Engineer: The target is a bacterial tetratricopeptide repeat protein.

Target sequence: MSERDTAFDQANTHLAVGELEQAEACYREAVAADPEFFDGWHALGMTLMKQGKIKEAIGCGLQATTLEPNDLLAWTALSQMYVQDQQIAEAEFAKGNARILSLGGKVKK

Starting minibinder sequence: MEDLLEEAYRFAKDADPDDARELAEAVLEAIETGDDSELVRRMAELDIDDPMFAAYLYIINRFRSLRRRAQ

All structures and binding effects discussed here are computed predictions, not measurements.

The first variant puts valine in place of the binder's Ile48, a loop residue touching target Met49 and Lys50, and isoleucine in place of Ala54, which sits in helix 4 without a lasting contact. Better binder, worse, or equivalent?

Analyst: A far better binder, by prediction, and it becomes the incumbent. Val48 keeps both contacts and adds a backbone hydrogen bond to target Lys50, while Ile54 reaches target Leu15 and Lys50. The bond and the extra nonpolar packing may both help, but their shares cannot be separated.

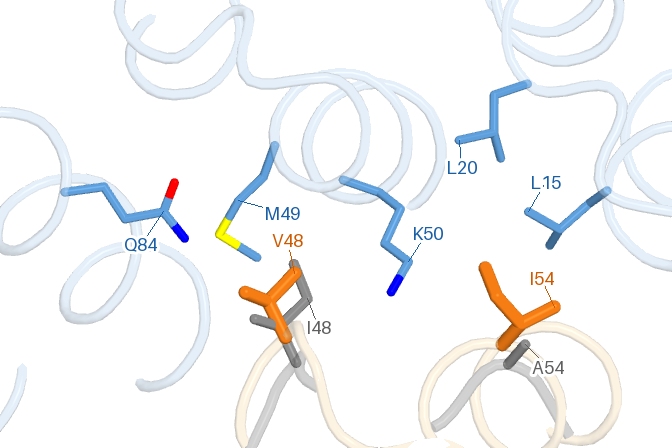
Valine in place of Ile48 and isoleucine in place of Ala54, old side chains gray and new ones orange, with target Leu15, Met49 and Lys50 in blue. Only one of the repeated predictions is pictured each time, with dashes for its possible hydrogen bonds; only those that persist from model to model count as bonds in the text.

Engineer: Binder Ala44, in helix 3, touches target Leu72 and Thr76. Is isoleucine in its place likely to reinforce the interaction?

Analyst: Yes, it is predicted to, and the change carries forward. Ile44 keeps those neighbours and adds target Leu73, so the larger side chain probably covers this hydrophobic patch more fully.

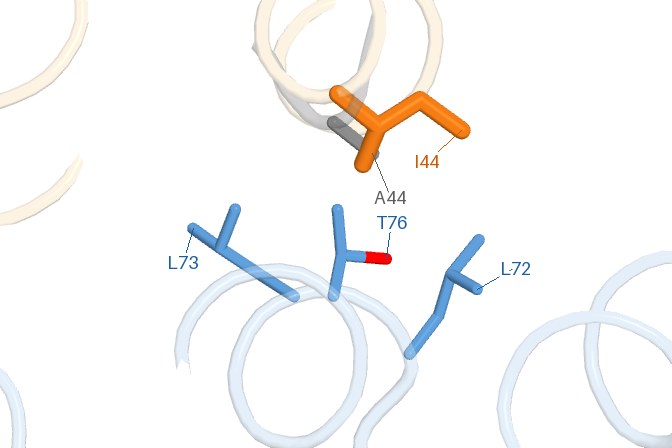
Isoleucine in place of Ala44, with target Leu72, Leu73 and Thr76.

Engineer: In binder helix 4, Phe53 lies against target Met46, Met49 and Lys50. Binder Asn61 touches target Phe8 and hydrogen-bonds to Asn12 and Tyr27. Characterise the outcome of glycine in place of Phe53 with glutamine in place of Asn61.

Analyst: Predicted binding is severely impaired. Gly53 holds no steady contact, and Gln61 keeps only target Phe8. Lost aromatic packing, lost hydrogen bonds and glycine's tendency to loosen helices could all contribute.

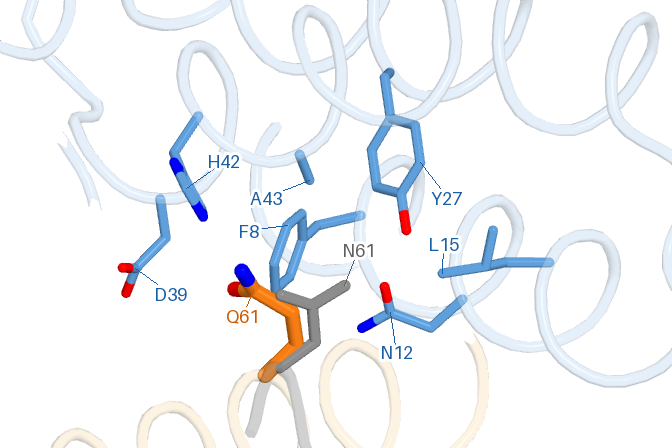
Glutamine in place of Asn61, with target Phe8, Asn12 and Tyr27.

Engineer: Also in helix 4, Leu57 touches target Leu15 and Met46, while binder Arg69 meets target Met1 and forms a salt bridge with Asp9. Would valine in place of Leu57 and proline in place of Arg69 be an upgrade?

Analyst: No, a large predicted downgrade. The shorter Val57 reaches only target Met46, Pro69 loses both partners, and binder helix 3 sheds contacts with target Leu72 and Leu73. Proline may also disturb the end of helix 4, so either change could be responsible.

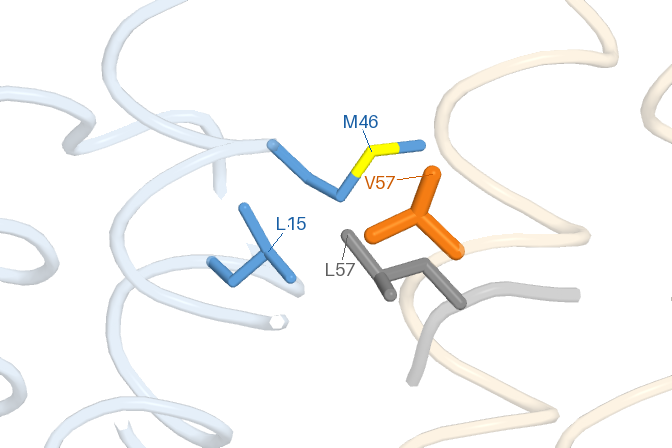
Valine in place of Leu57, with target Leu15 and Met46.

Engineer: Binder Arg64, in helix 4, forms salt bridges with target Asp39 and Asp71. Explain what methionine in its place does to binding.

Analyst: It sharply impairs modelled binding. Met64 still rests against target Asp39, but both salt bridges vanish, and new polar contacts elsewhere do not compensate. A nonpolar side chain probably leaves this acidic patch without a suitable partner.

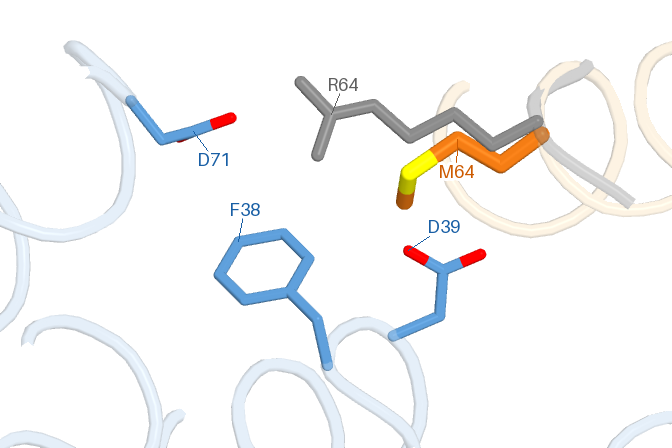
Methionine in place of Arg64, with target Phe38, Asp39 and Asp71.

Engineer: With asparagine in place of that same salt-bridging Arg64, is the variant a poorer binder than the incumbent?

Analyst: Yes, it is predicted to be poorer. Asn64 only grazes target Asp39. Although polar, it seems too short to bond with either aspartate.

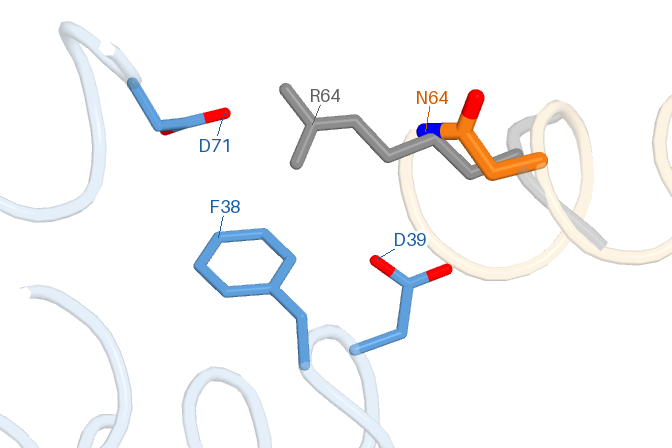
Asparagine in place of Arg64, with target Phe38, Asp39 and Asp71.

Engineer: Evaluate isoleucine in place of Asn61, the hydrogen-bond partner of target Asn12 and Tyr27, with lysine in place of Arg64, which bridges the two aspartates. Better, worse, or equivalent?

Analyst: Far worse in the prediction. The variant cannot be placed reliably on the target, so no contacts explain the result. Isoleucine's side chain cannot hydrogen-bond, and lysine lacks arginine's broad, forked tip, but neither change is isolated here.

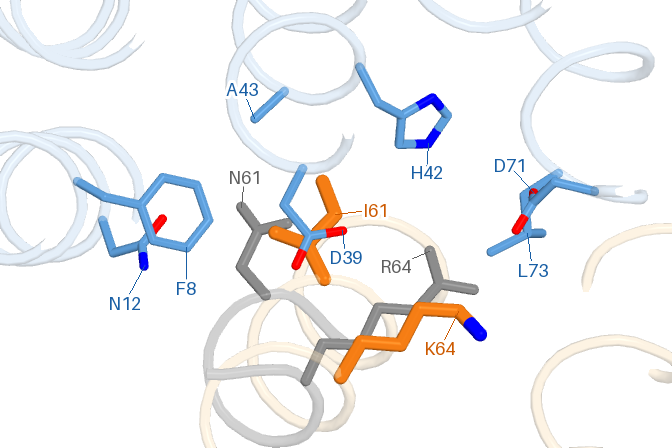
Isoleucine in place of Asn61 and lysine in place of Arg64, with target Phe8, Asn12, Asp39 and Asp71.

Engineer: Binder Arg68, in helix 4, touches target Phe37 and forms a salt bridge with Asp39, while sitting near the positive target Arg4. Is tyrosine in its place likely to reinforce the interaction?

Analyst: No, it is expected to undermine it. Tyr68 merely brushes target Asp39 and leaves Phe37. Losing the bridge and packing apparently outweighs both relief from charge repulsion and a new bridge between binder Arg69 and target Asp5.

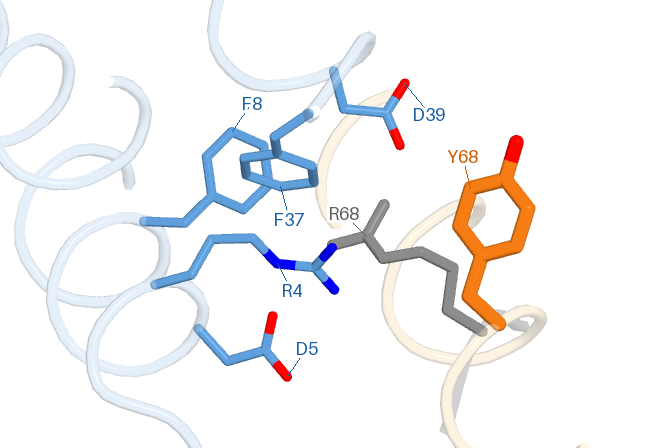
Tyrosine in place of Arg68, with target Arg4, Phe37 and Asp39.

Engineer: Characterise the outcome of threonine in place of Phe53, which covers target Met46, Met49 and Lys50, with isoleucine in place of Leu57, which meets target Leu15 and Met46.

Analyst: Computed binding is greatly impaired. Ile57 keeps both partners, but Thr53 offers only a hydrogen bond to target Lys50, and the backbone bond from binder Leu46 to target Gln80 disappears. Reduced packing on the methionines is a plausible cause, though isoleucine's different branching may also cost something.

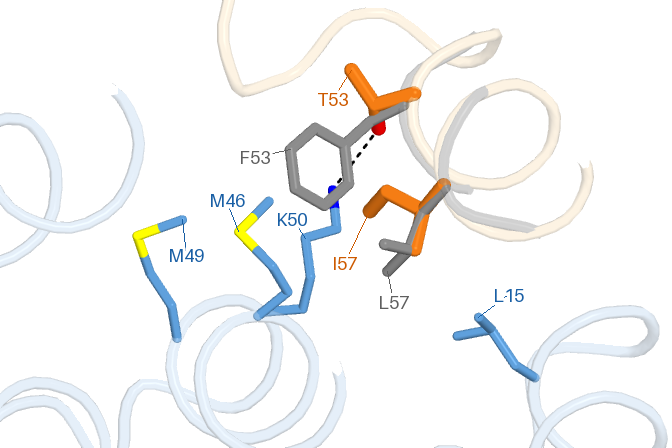
Threonine in place of Phe53 and isoleucine in place of Leu57, with target Leu15, Met46, Met49 and Lys50.

Engineer: Suppose the only change is phenylalanine in place of Leu57, beside target Leu15 and Met46. Would that be an upgrade?

Analyst: No, the prediction is more of a wash, so leucine stays. Phe57 adds target Ala43 to those contacts, but binder Ile44 loses target Leu73 and binder Phe53 loses target Met49. The ring seems to fit at its neighbours' expense.

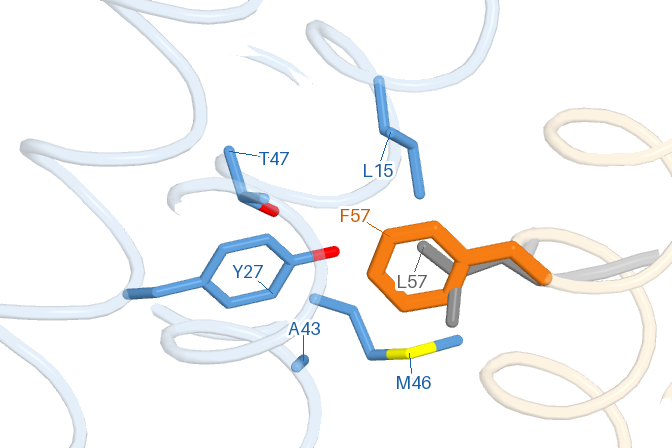
Phenylalanine in place of Leu57, with target Leu15, Ala43 and Met46.

Engineer: Take leucine in place of Phe53, the ring over target Met46, Met49 and Lys50, and tryptophan in place of Arg69, the partner of target Met1 and Asp9. What does that do to binding?

Analyst: It strongly impairs predicted binding. No dependable bound arrangement emerges, so the new contacts are unknown. A smaller side chain at 53, the missing charge at 69, or both could be the cause.

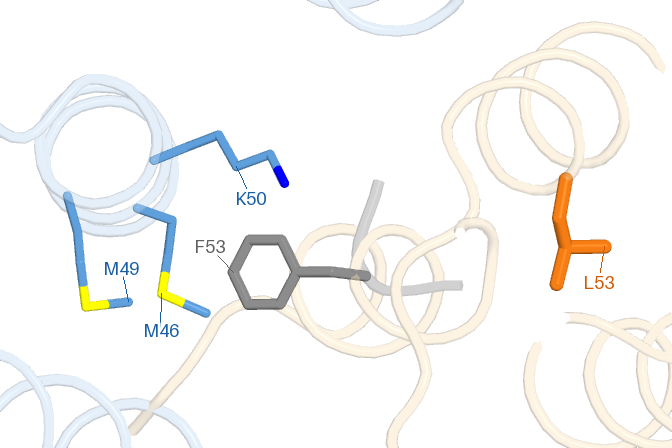
Leucine in place of Phe53, with the variant overlaid on the incumbent's pose beside target Met46, Met49 and Lys50.

Engineer: With histidine in place of Arg64, which pairs with target Asp39 and Asp71, is the variant a poorer binder than the incumbent?

Analyst: No, it is modelled as equivalent, and arginine stays. His64 rests against target Asp39 and hydrogen-bonds to it. Binder Ser65 and Arg68 gain polar contacts too, but they also do so with methionine at 64. The likelier distinction is a direct bond to the acidic patch, which arginine and histidine make and methionine and asparagine do not.

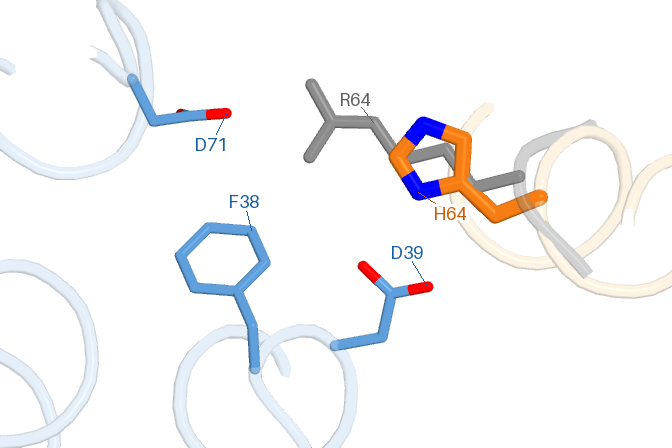
Histidine in place of Arg64, with target Phe38, Asp39 and Asp71.

Engineer: In binder helix 1, Tyr9 has no stable target contact and Phe11 touches target Ala16. Evaluate arginine in place of Tyr9 with leucine in place of Phe11: better, worse, or equivalent?

Analyst: A better binder, as computed, and both changes join the incumbent. Leu11 still touches target Ala16, and Arg9 finds no steady partner on the target. The contacts do not explain the gain, and neither change can take the credit alone.

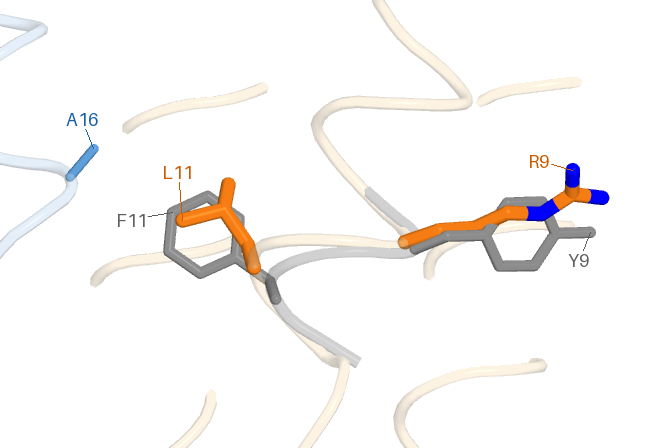
Leucine in place of Phe11 and arginine in place of Tyr9, with target Ala16.

Engineer: Consider leucine in place of Ala24, in helix 2 with no regular target contact, and tryptophan in place of Phe53, over target Met46, Met49 and Lys50. Is the interaction likely to be reinforced?

Analyst: No, it is predicted to stay about as it is, and neither change is kept. Leu24 remains off the interface. Trp53 holds target Met46 and Lys50 but not Met49, and binder Leu46 loses its bond to target Gln80. Another aromatic ring appears tolerable at 53, at least in this pairing.

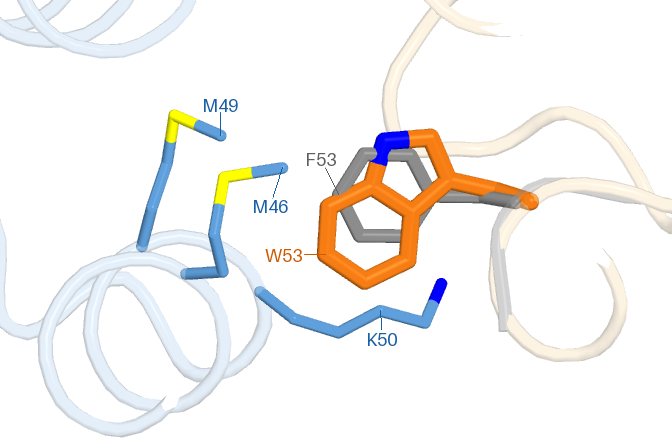
Tryptophan in place of Phe53, with target Met46, Met49 and Lys50.

Engineer: Characterise the outcome of leucine in place of Val40, which meets target Leu72 and Leu73 from helix 3, with glutamine in place of Leu57, which meets target Leu15 and Met46.

Analyst: Predicted binding is heavily impaired. The binder shifts, and Leu40 hardly reaches target Leu72. Gln57 leaves target Leu15, lies against Met46, Leu73 and Ala77, and hydrogen-bonds to His42 and Thr76. The new bonds apparently cannot repay the disrupted hydrophobic fit, which either change might cause.

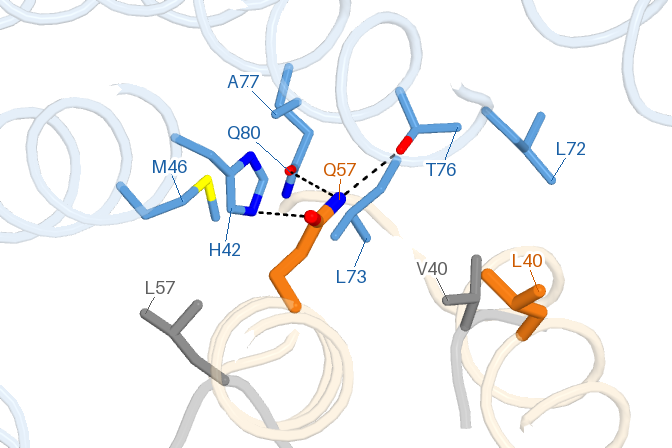
Glutamine in place of Leu57 and leucine in place of Val40, with target His42, Met46, Leu72, Leu73 and Thr76.

Engineer: Suppose glutamine goes in place of Arg68, which touches target Phe37 and bridges to Asp39, and serine in place of Arg69, which bridges to target Asp9. Would that be an upgrade?

Analyst: No, a predicted downgrade. Gln68 only skims target Arg4 and Asp39, and Ser69 has no lasting contact. Losing both salt bridges probably loosens this end of helix 4 from the target.

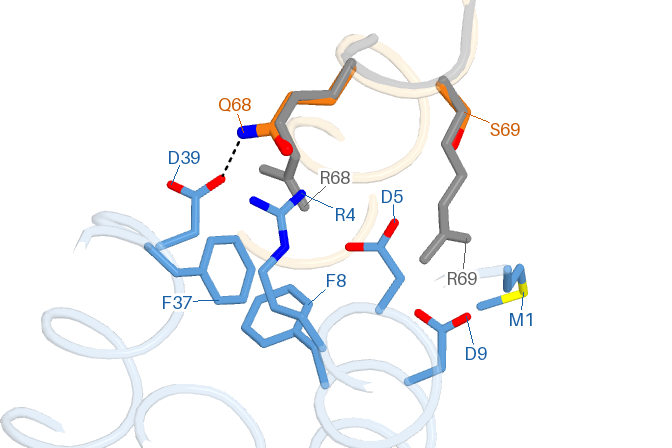
Glutamine in place of Arg68 and serine in place of Arg69, with target Arg4, Asp9, Phe37 and Asp39.

Engineer: Which design is best overall?

Analyst: The one carrying Arg9, Leu11, Ile44, Val48 and Ile54. It is predicted to bind far better than the starting design, with a confidently modelled interface.

Final sequence: MEDLLEEARRLAKDADPDDARELAEAVLEAIETGDDSELVRRMIELDVDDPMFIAYLYIINRFRSLRRRAQ

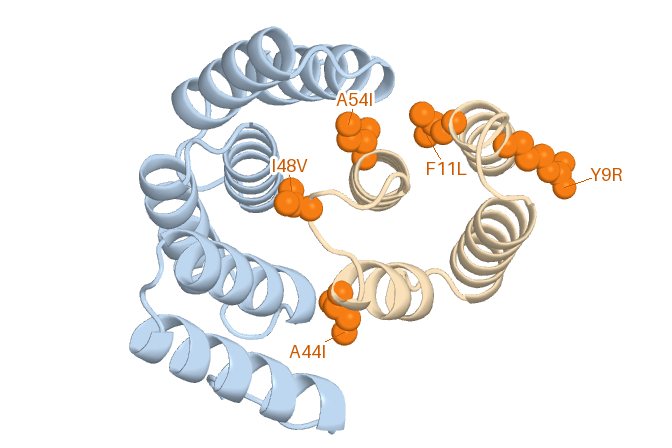
The final complex, with the target pale blue, the binder pale orange and side chains that differ from the start as orange spheres.

Engineer: What does this target want from a binder?

Analyst: The predictions favor broad hydrophobic coverage. Binder Val40, Met43, Ile44 and Ile60 cover the patch around target Leu72, Leu73 and Thr76, where isoleucine outdoes alanine at 44. Binder Val48, Phe53, Ile54 and Leu57 cover target Leu15, Met46, Met49 and Lys50, supported by loop backbone bonds to target Lys50 and Gln80. An aromatic ring suits 53, and leucine or phenylalanine suits 57. Binder Val48 with Ile54, and Arg9 with Leu11, are supported only as pairs.

Along helix 4, the predictions favor polar side chains that reach their partners: asparagine at 61 for target Asn12 and Tyr27, arginine or histidine at 64 for the acidic patch, and arginines at 68 and 69 for target Asp39 and Asp9. They disfavor methionine or asparagine at 64 and tyrosine at 68. Nonaromatic residues at 53, smaller or polar ones at 57, and replacements at 61 or 69 also look best avoided, although that evidence comes only from combined changes.